# A minibinder against a Sutterellaceae HicB antitoxin

The starting design is a 64-residue minibinder with three strands and a helix, set against a HicB family antitoxin from a type II toxin-antitoxin system of Sutterellaceae.

Target sequence: MTNELNYKGYKGSSEYSEEDGVWFGKILYIKDLIMYEAEEQEGLYDSFKQAVDEYFEDCKRRGCEPDKPCSGTFNVRVGADMHLELALLAIRKRTSMNEVVKQACAAALRADKKTKEVSFGAGGSATWVSDGFRPEGVLCS

Starting design: MREFFARLRNEDGDTEPVTITIEQLSRGIYRMRVTNEDGPVTDLDPAVLRAMFKAVLAEIEAEQ

Co-folded model of the target and the binder:
Amino acid sequence: MTNELNYKGYKGSSEYSEEDGVWFGKILYIKDLIMYEAEEQEGLYDSFKQAVDEYFEDCKRRGCEPDKPCSGTFNVRVGADMHLELALLAIRKRTSMNEVVKQACAAALRADKKTKEVSFGAGGSATWVSDGFRPEGVLCS
Amino acid sequence: MREFFARLRNEDGDTEPVTITIEQLSRGIYRMRVTNEDGPVTDLDPAVLRAMFKAVLAEIEAEQ
Repeated sequence: MTNELNYKGYKGSSEYSEEDGVWFGKILYIKDLIMYEAEEQEGLYDSFKQAVDEYFEDCKRRGCEPDKPCSGTFNVRVGADMHLELALLAIRKRTSMNEVVKQACAAALRADKKTKEVSFGAGGSATWVSDGFRPEGVLCS
Repeated sequence: MREFFARLRNEDGDTEPVTITIEQLSRGIYRMRVTNEDGPVTDLDPAVLRAMFKAVLAEIEAEQ
């Protein structure tokens, strides 16, 4: 069971960095990538709360609304061909595209449950590569 | 606000170009955005995100 931090409707992760000797995390399920850290696990929640509060203050200063975690609405890019096929499927089933997509998502989640013990996250690892930067790894421009 | 260009490795092992923007919200708190041709990249492994964050901050500090 993952122990997510919660504050003002936002969730945050909790991990330990052996390399840096700190606990750290990020605000989950929003488009902005906001991190927080603490030297001890007990202080991580306070850092998380501060990060959420500062995020709200920044949104206020910019005149924009804070991004909400997992509202139940999201956008995907499926390409023109699949988009048309889904629209035609909705017509054939006498339903909406929204309902067709919901059923497809539900089916995918059911399939994942049946293979949970051998399933690995699709996220994989990401390797930082930048023009002119050299963290451990390959540089490219 | 600062802007950086980099490449991220996807789950297929290929790399894709991304734009990274970072802005300071307060002391020690930053907002970062990673975008590719499809829009915001929002589901990054926290360890990878921390590595990117540290690298970007180090570059900013070196410029000052």

All structures and changes in binding here come from prediction, not measurement.

The binder's third strand runs alongside the target strand bearing L33 and I34, with its side chains reaching target D32, A51 and D58. The start of the binder helix covers target F24, K26 and M35. The rest of the helix and the first strand meet the target's C-terminal tail, around W128. Each variant is built on the best design so far and compared with it.

## The helix face

The swap L49F replaces a binder helix leucine that nestles among target K26, L33 and M35. With L49F introduced, the predicted affinity for the target falls, and leucine stays. The variant cannot be placed reliably on the target, perhaps because a rigid ring fits this space less well than a smaller, branched side chain.

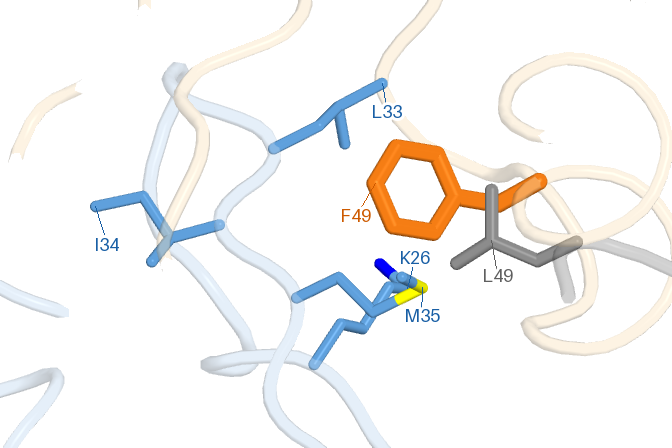
L49F is shown with target K26, L33, I34 and M35, the old side chain in gray, the new one in orange and target residues in blue. These views use one predicted model apiece and draw its polar contacts as dashes; some don't hold up in repeat predictions, and the text doesn't count them.

P46A changes the proline at the start of the binder helix, which rests against target E15 and K26. The prediction is that P46A probably improves binding, and this becomes the best design so far. Alanine lies against target F24, G25 and K26, and binder D45 is no longer close to the like-charged target E15. A methyl group may let the helix settle closer over the glycine while easing that repulsion.

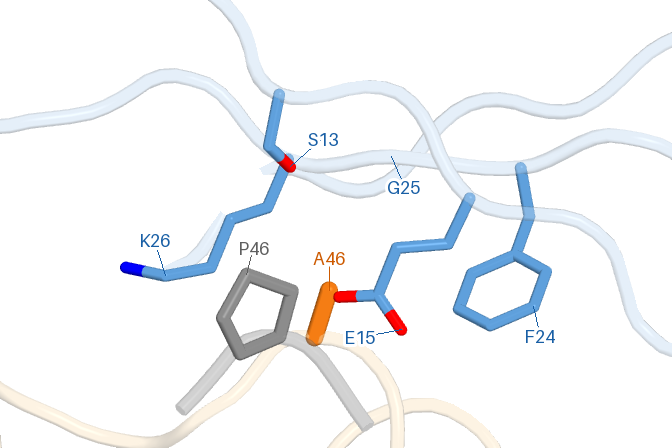
P46A is shown with target S13, E15, F24, G25 and K26.

A55K puts lysine farther along the binder helix, where alanine now has no consistent target contact. Should A55K be adopted, the target is expected to be held more weakly, so it is dropped. Lysine reaches target F120 and W128, and the binder shifts. Placing a charge beside these aromatic rings may cost more than the contact returns.

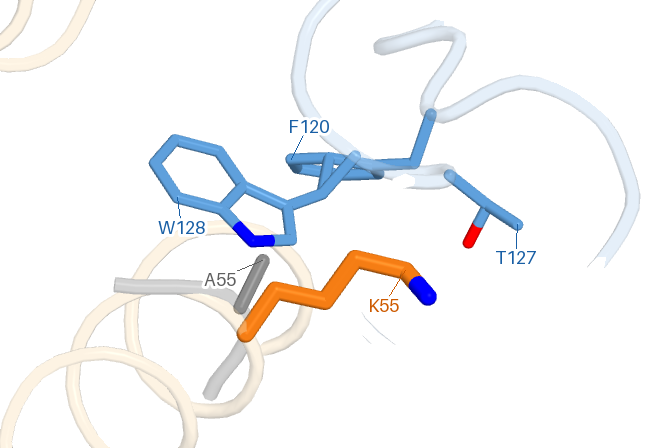
A55K is shown with target F120, T127 and W128, the old binder overlaid on the new pose.

## The strand edge and nearby acidic residues

I29W replaces an isoleucine in the binder's third strand that leans on Q50 and A51 of a target helix. According to the structural model, I29W greatly decreases binding, and isoleucine is retained. No dependable arrangement of the complex emerges. The indole is probably too bulky to fit against the target helix.

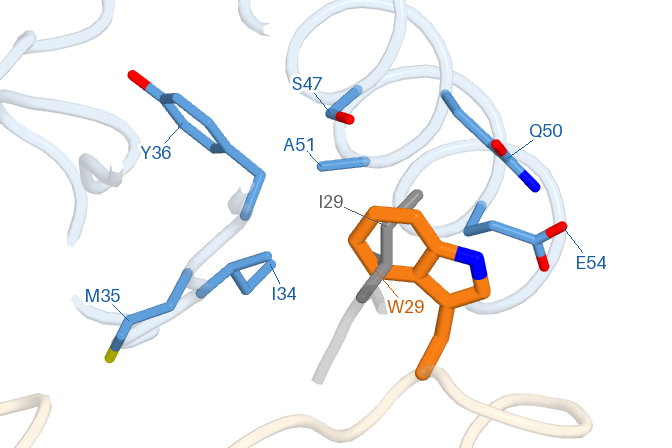
I29W is shown with target Y36, S47, Q50, A51 and E54.

R50E reverses the charge of a binder helix arginine that forms salt bridges with target D20 and E37 and touches F24 and M35. Under R50E, predicted binding is far worse, and the swap is discarded. The binder's position becomes uncertain. Glutamate would be expected to turn attraction to these acidic residues into repulsion.

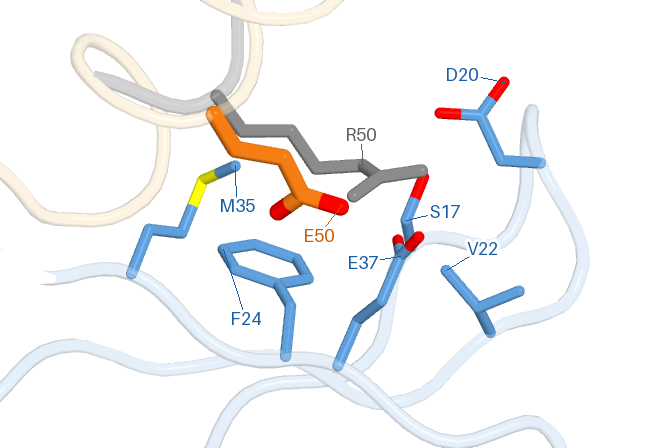
R50E is overlaid on the earlier design's pose beside target D20, F24, M35 and E37.

G28Y and A47S come together. Binder G28, in the loop before the third strand, only grazes target M35, Y36 and E37, while binder A47 grazes target E15 and F24. With both introduced, computed affinity rises, and they join P46A in the best design so far. Y28 lies against target E37 and makes a backbone-to-backbone hydrogen bond with it, while binder S47 remains peripheral. As the binder shifts, its I29 gains target Y36 and S47, its Y30 gains target E37, and its R50 leaves target M35. Longer strand pairing is a plausible explanation, although neither swap is tested alone.

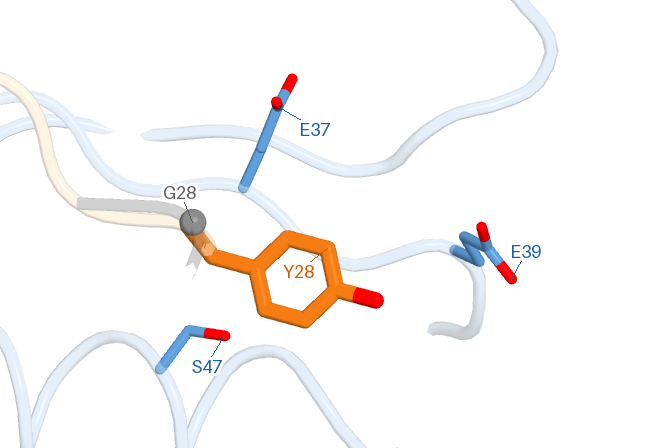
G28Y is shown with target E37, E39 and S47.

## The binder's strands and the start of its helix

F5M changes a first-strand binder residue that contacts F133, V138 and L139 of the target tail. It comes with E16Q, at a second-strand position with no regular partner. In the model, the pair probably makes little difference to binding, and it is not carried forward. The binder shifts, M5 only brushes target F120, S125 and F133, and Q16 finds no partner either. This suggests that the phenylalanine's tail contacts contribute little.

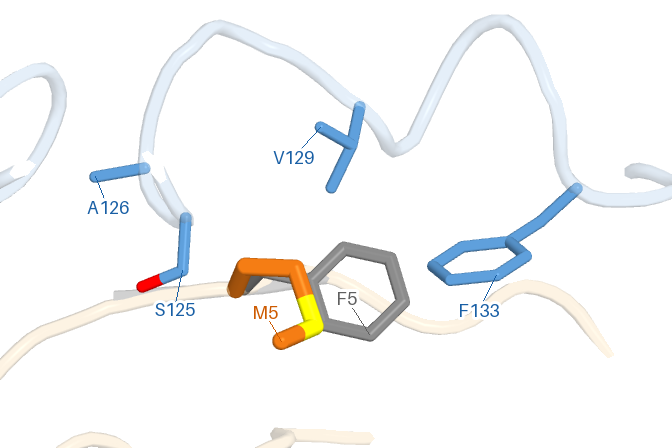
F5M is shown with target S125, A126, V129 and F133, the old binder overlaid on the new pose.

A46I enlarges the binder alanine that sits over target F24, G25 and K26. Should A46I be adopted, the target is predicted to be held far more weakly, so alanine stays. The model gives no trustworthy placement. A side chain that branches so near the backbone probably props the helix away from the target strand.

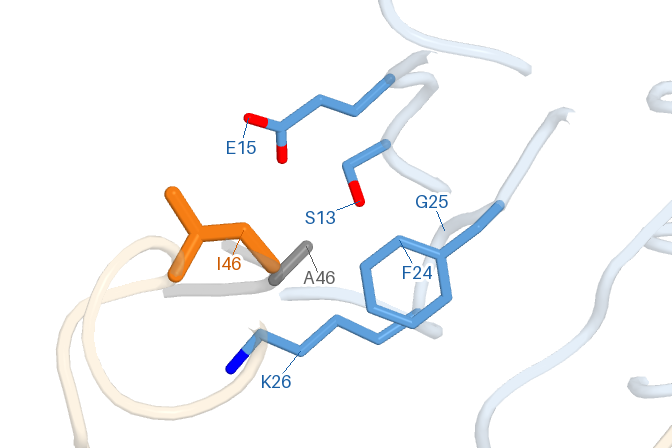
A46I is shown with target S13, E15, F24, G25 and K26.

I29M and A46S alter two binder sites at once: I29 touches target Y36, S47, Q50 and A51, and A46 touches target F24, G25 and K26. According to the structural model, the pair sharply decreases binding, and both swaps are dropped. There is no reliable complex to inspect. Flexible methionine may fill the isoleucine's space poorly, or serine may bury an unpaired hydroxyl, but the two effects cannot be separated.

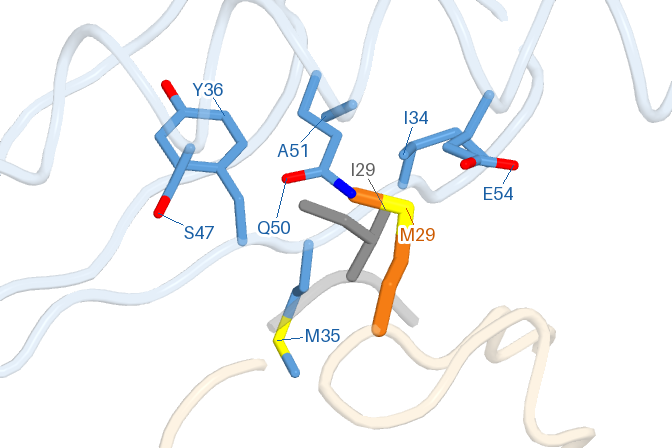
I29M is overlaid on the earlier design's pose beside target Y36, S47, Q50 and A51.

R7V replaces an arginine in the binder's first strand that lightly touches target T127 and F133. Under R7V, modelled binding is worse, and arginine is kept. Valine makes no lasting contact, and the binder moves, separating its I29 from target Y36 and S47 and its Y30 from target E37. The effect may be indirect, since the local contacts do not explain it.

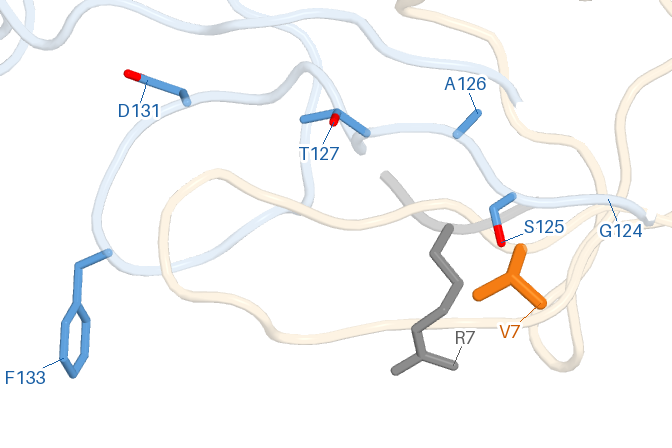
R7V is shown with target S125, A126, T127, D131 and F133.

## The helix over target F24

R50L removes the charge from binder R50, which lies against target F24 and bridges to D20 and E37. With R50L introduced, predicted affinity falls steeply, so arginine again stays. The variant finds no convincing position. Since neutral leucine and acidic glutamate both fare badly, the salt bridges themselves probably matter, beyond simply avoiding repulsion.

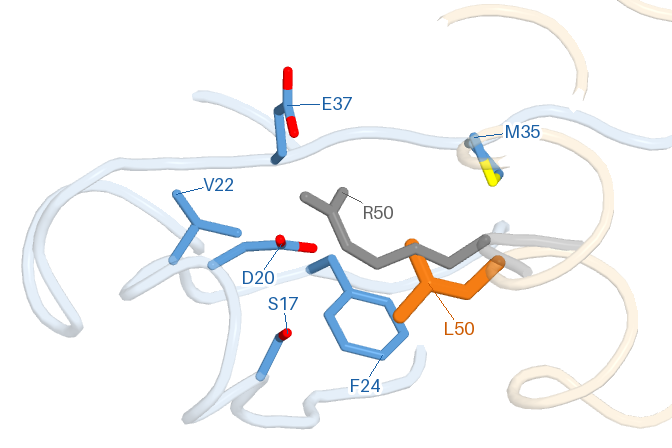
R50L is overlaid on the earlier design's pose beside target D20, F24, M35 and E37.

A46W and E63W put tryptophan at both ends of the binder helix. A46 covers target F24, G25 and K26, whereas E63 has no stable contact. By prediction, the pair probably impairs binding severely, and it is set aside. The binding arrangement is left unresolved. Crowding at position 46 is the likelier cause, given A46I, though a contribution from E63W cannot be excluded.

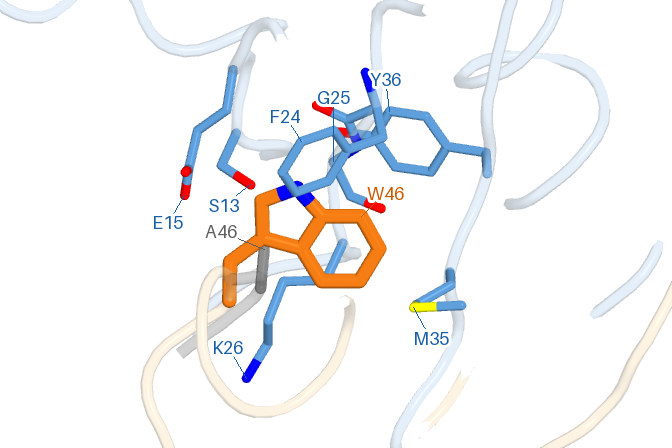
A46W is overlaid on the earlier design's pose beside target E15, F24, G25, K26 and M35.

A46R places a long, positive side chain at the same binder site, over target F24, G25 and K26 and near E15. Should A46R be adopted, the expected hold on the target is far weaker, and alanine remains. The binder again cannot be located with confidence. Any attraction to target E15 is probably outweighed by lack of room and the like charge of target K26.

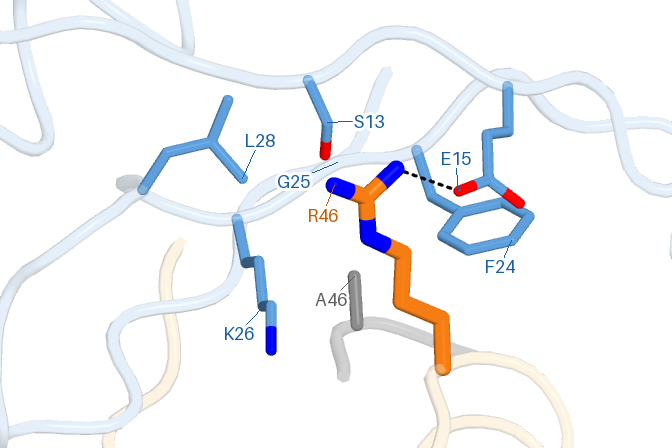
A46R is shown with target S13, E15, F24, G25, K26 and L28.

## The target's tail and M35

F4D and F53M remove two binder rings: F4 on the first strand touches target W128, and F53 on the helix touches target M35. According to the structural model, the pair leaves binding about the same, and the best design so far is unchanged. D4 has no regular contact, and M53 only skims target E37. The binder shifts, parting its F5 from target L139 and its L49 from target K26, and its R50 loses close packing with target D20. Neither ring appears essential, although opposing effects could cancel.

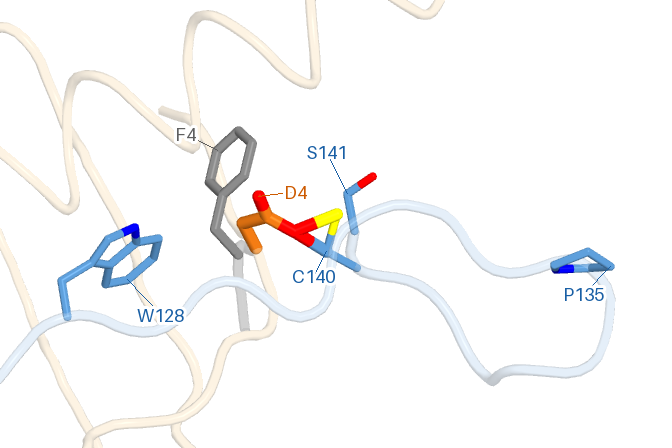
F4D is shown with target W128, P135, C140 and S141.

E3T and L8I lie near the binder's N-terminus, where E3 just reaches target L139 and L8 currently has no consistent partner. Under these swaps, computed binding is far worse, and neither is kept. T3 makes no lasting contact, while I8 meets target F120. Binder F5 loses target L139, and binder I29 loses target Y36 and S47. These modest changes do not account for so large a drop or show which swap causes it.

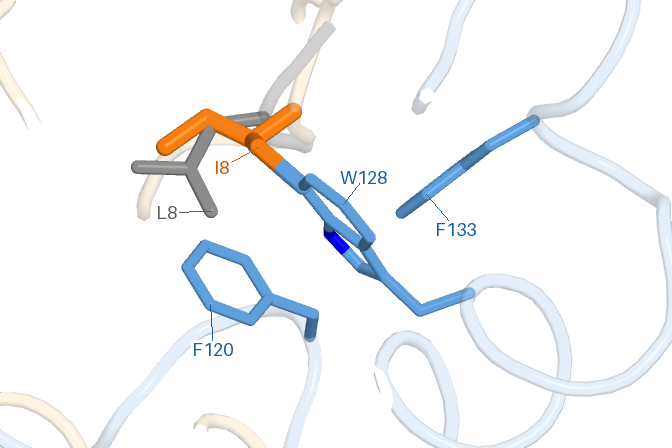
L8I is shown with target F120, W128 and F133, the old binder overlaid on the new pose.

F53Y adds a hydroxyl to the binder ring that rests on target M35. With F53Y introduced, predicted affinity rises, and this becomes the best design so far. The tyrosine itself has no persistent target contact. The binder shifts so that its A6 meets target F120, while its I29 leaves target Y36 and S47 and its Y30 leaves target E37. The more polar ring may favor a different seating, but the contacts offer no clear explanation.

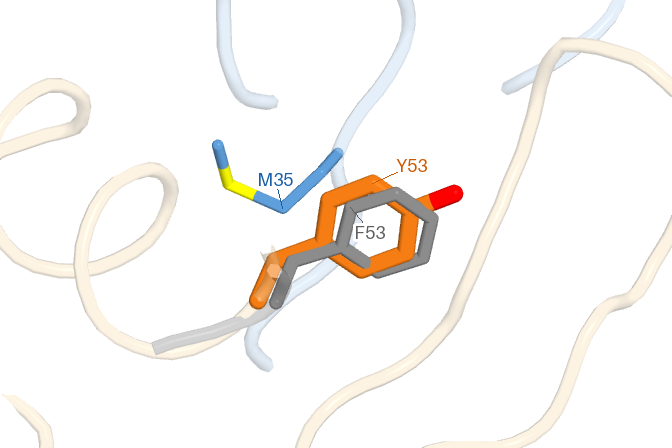
F53Y is shown with target M35.

## The whole interface

The best design overall carries G28Y, P46A, A47S and F53Y. It is predicted to bind far better than the starting design, and its interface is modelled with confidence.

Final design: MREFFARLRNEDGDTEPVTITIEQLSRYIYRMRVTNEDGPVTDLDASVLRAMYKAVLAEIEAEQ

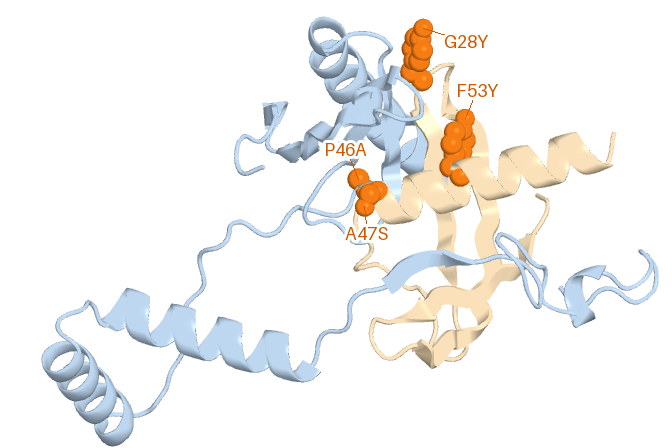
The final complex is shown with the target in pale blue, the binder in pale orange and the side chains that differ from the start as orange spheres.

The predictions favor a binder that pairs backbones with two stretches of the target. Binder Y28, Y30 and M32 hydrogen-bond to target E37, M35 and L33, while binder R7, R9 and E11 do the same with S119, E117 and T115 in the target tail. Binder R31 and K54 add salt bridges to acidic target residues, though neither position is varied.

Among binder side chains, the predictions favor a small alanine at 46 over target G25, arginine at 50 between target D20 and E37, and medium-sized aliphatic residues at 29 and 49, isoleucine and leucine respectively. They also favor tyrosine at 28 together with serine at 47, tyrosine at 53, and arginine over valine at 7. The rings at 4 and 5 seem more dispensable. The changes to avoid are added bulk at 46, large aromatics at 29 or 49, loss of the positive charge at 50, and lysine at 55.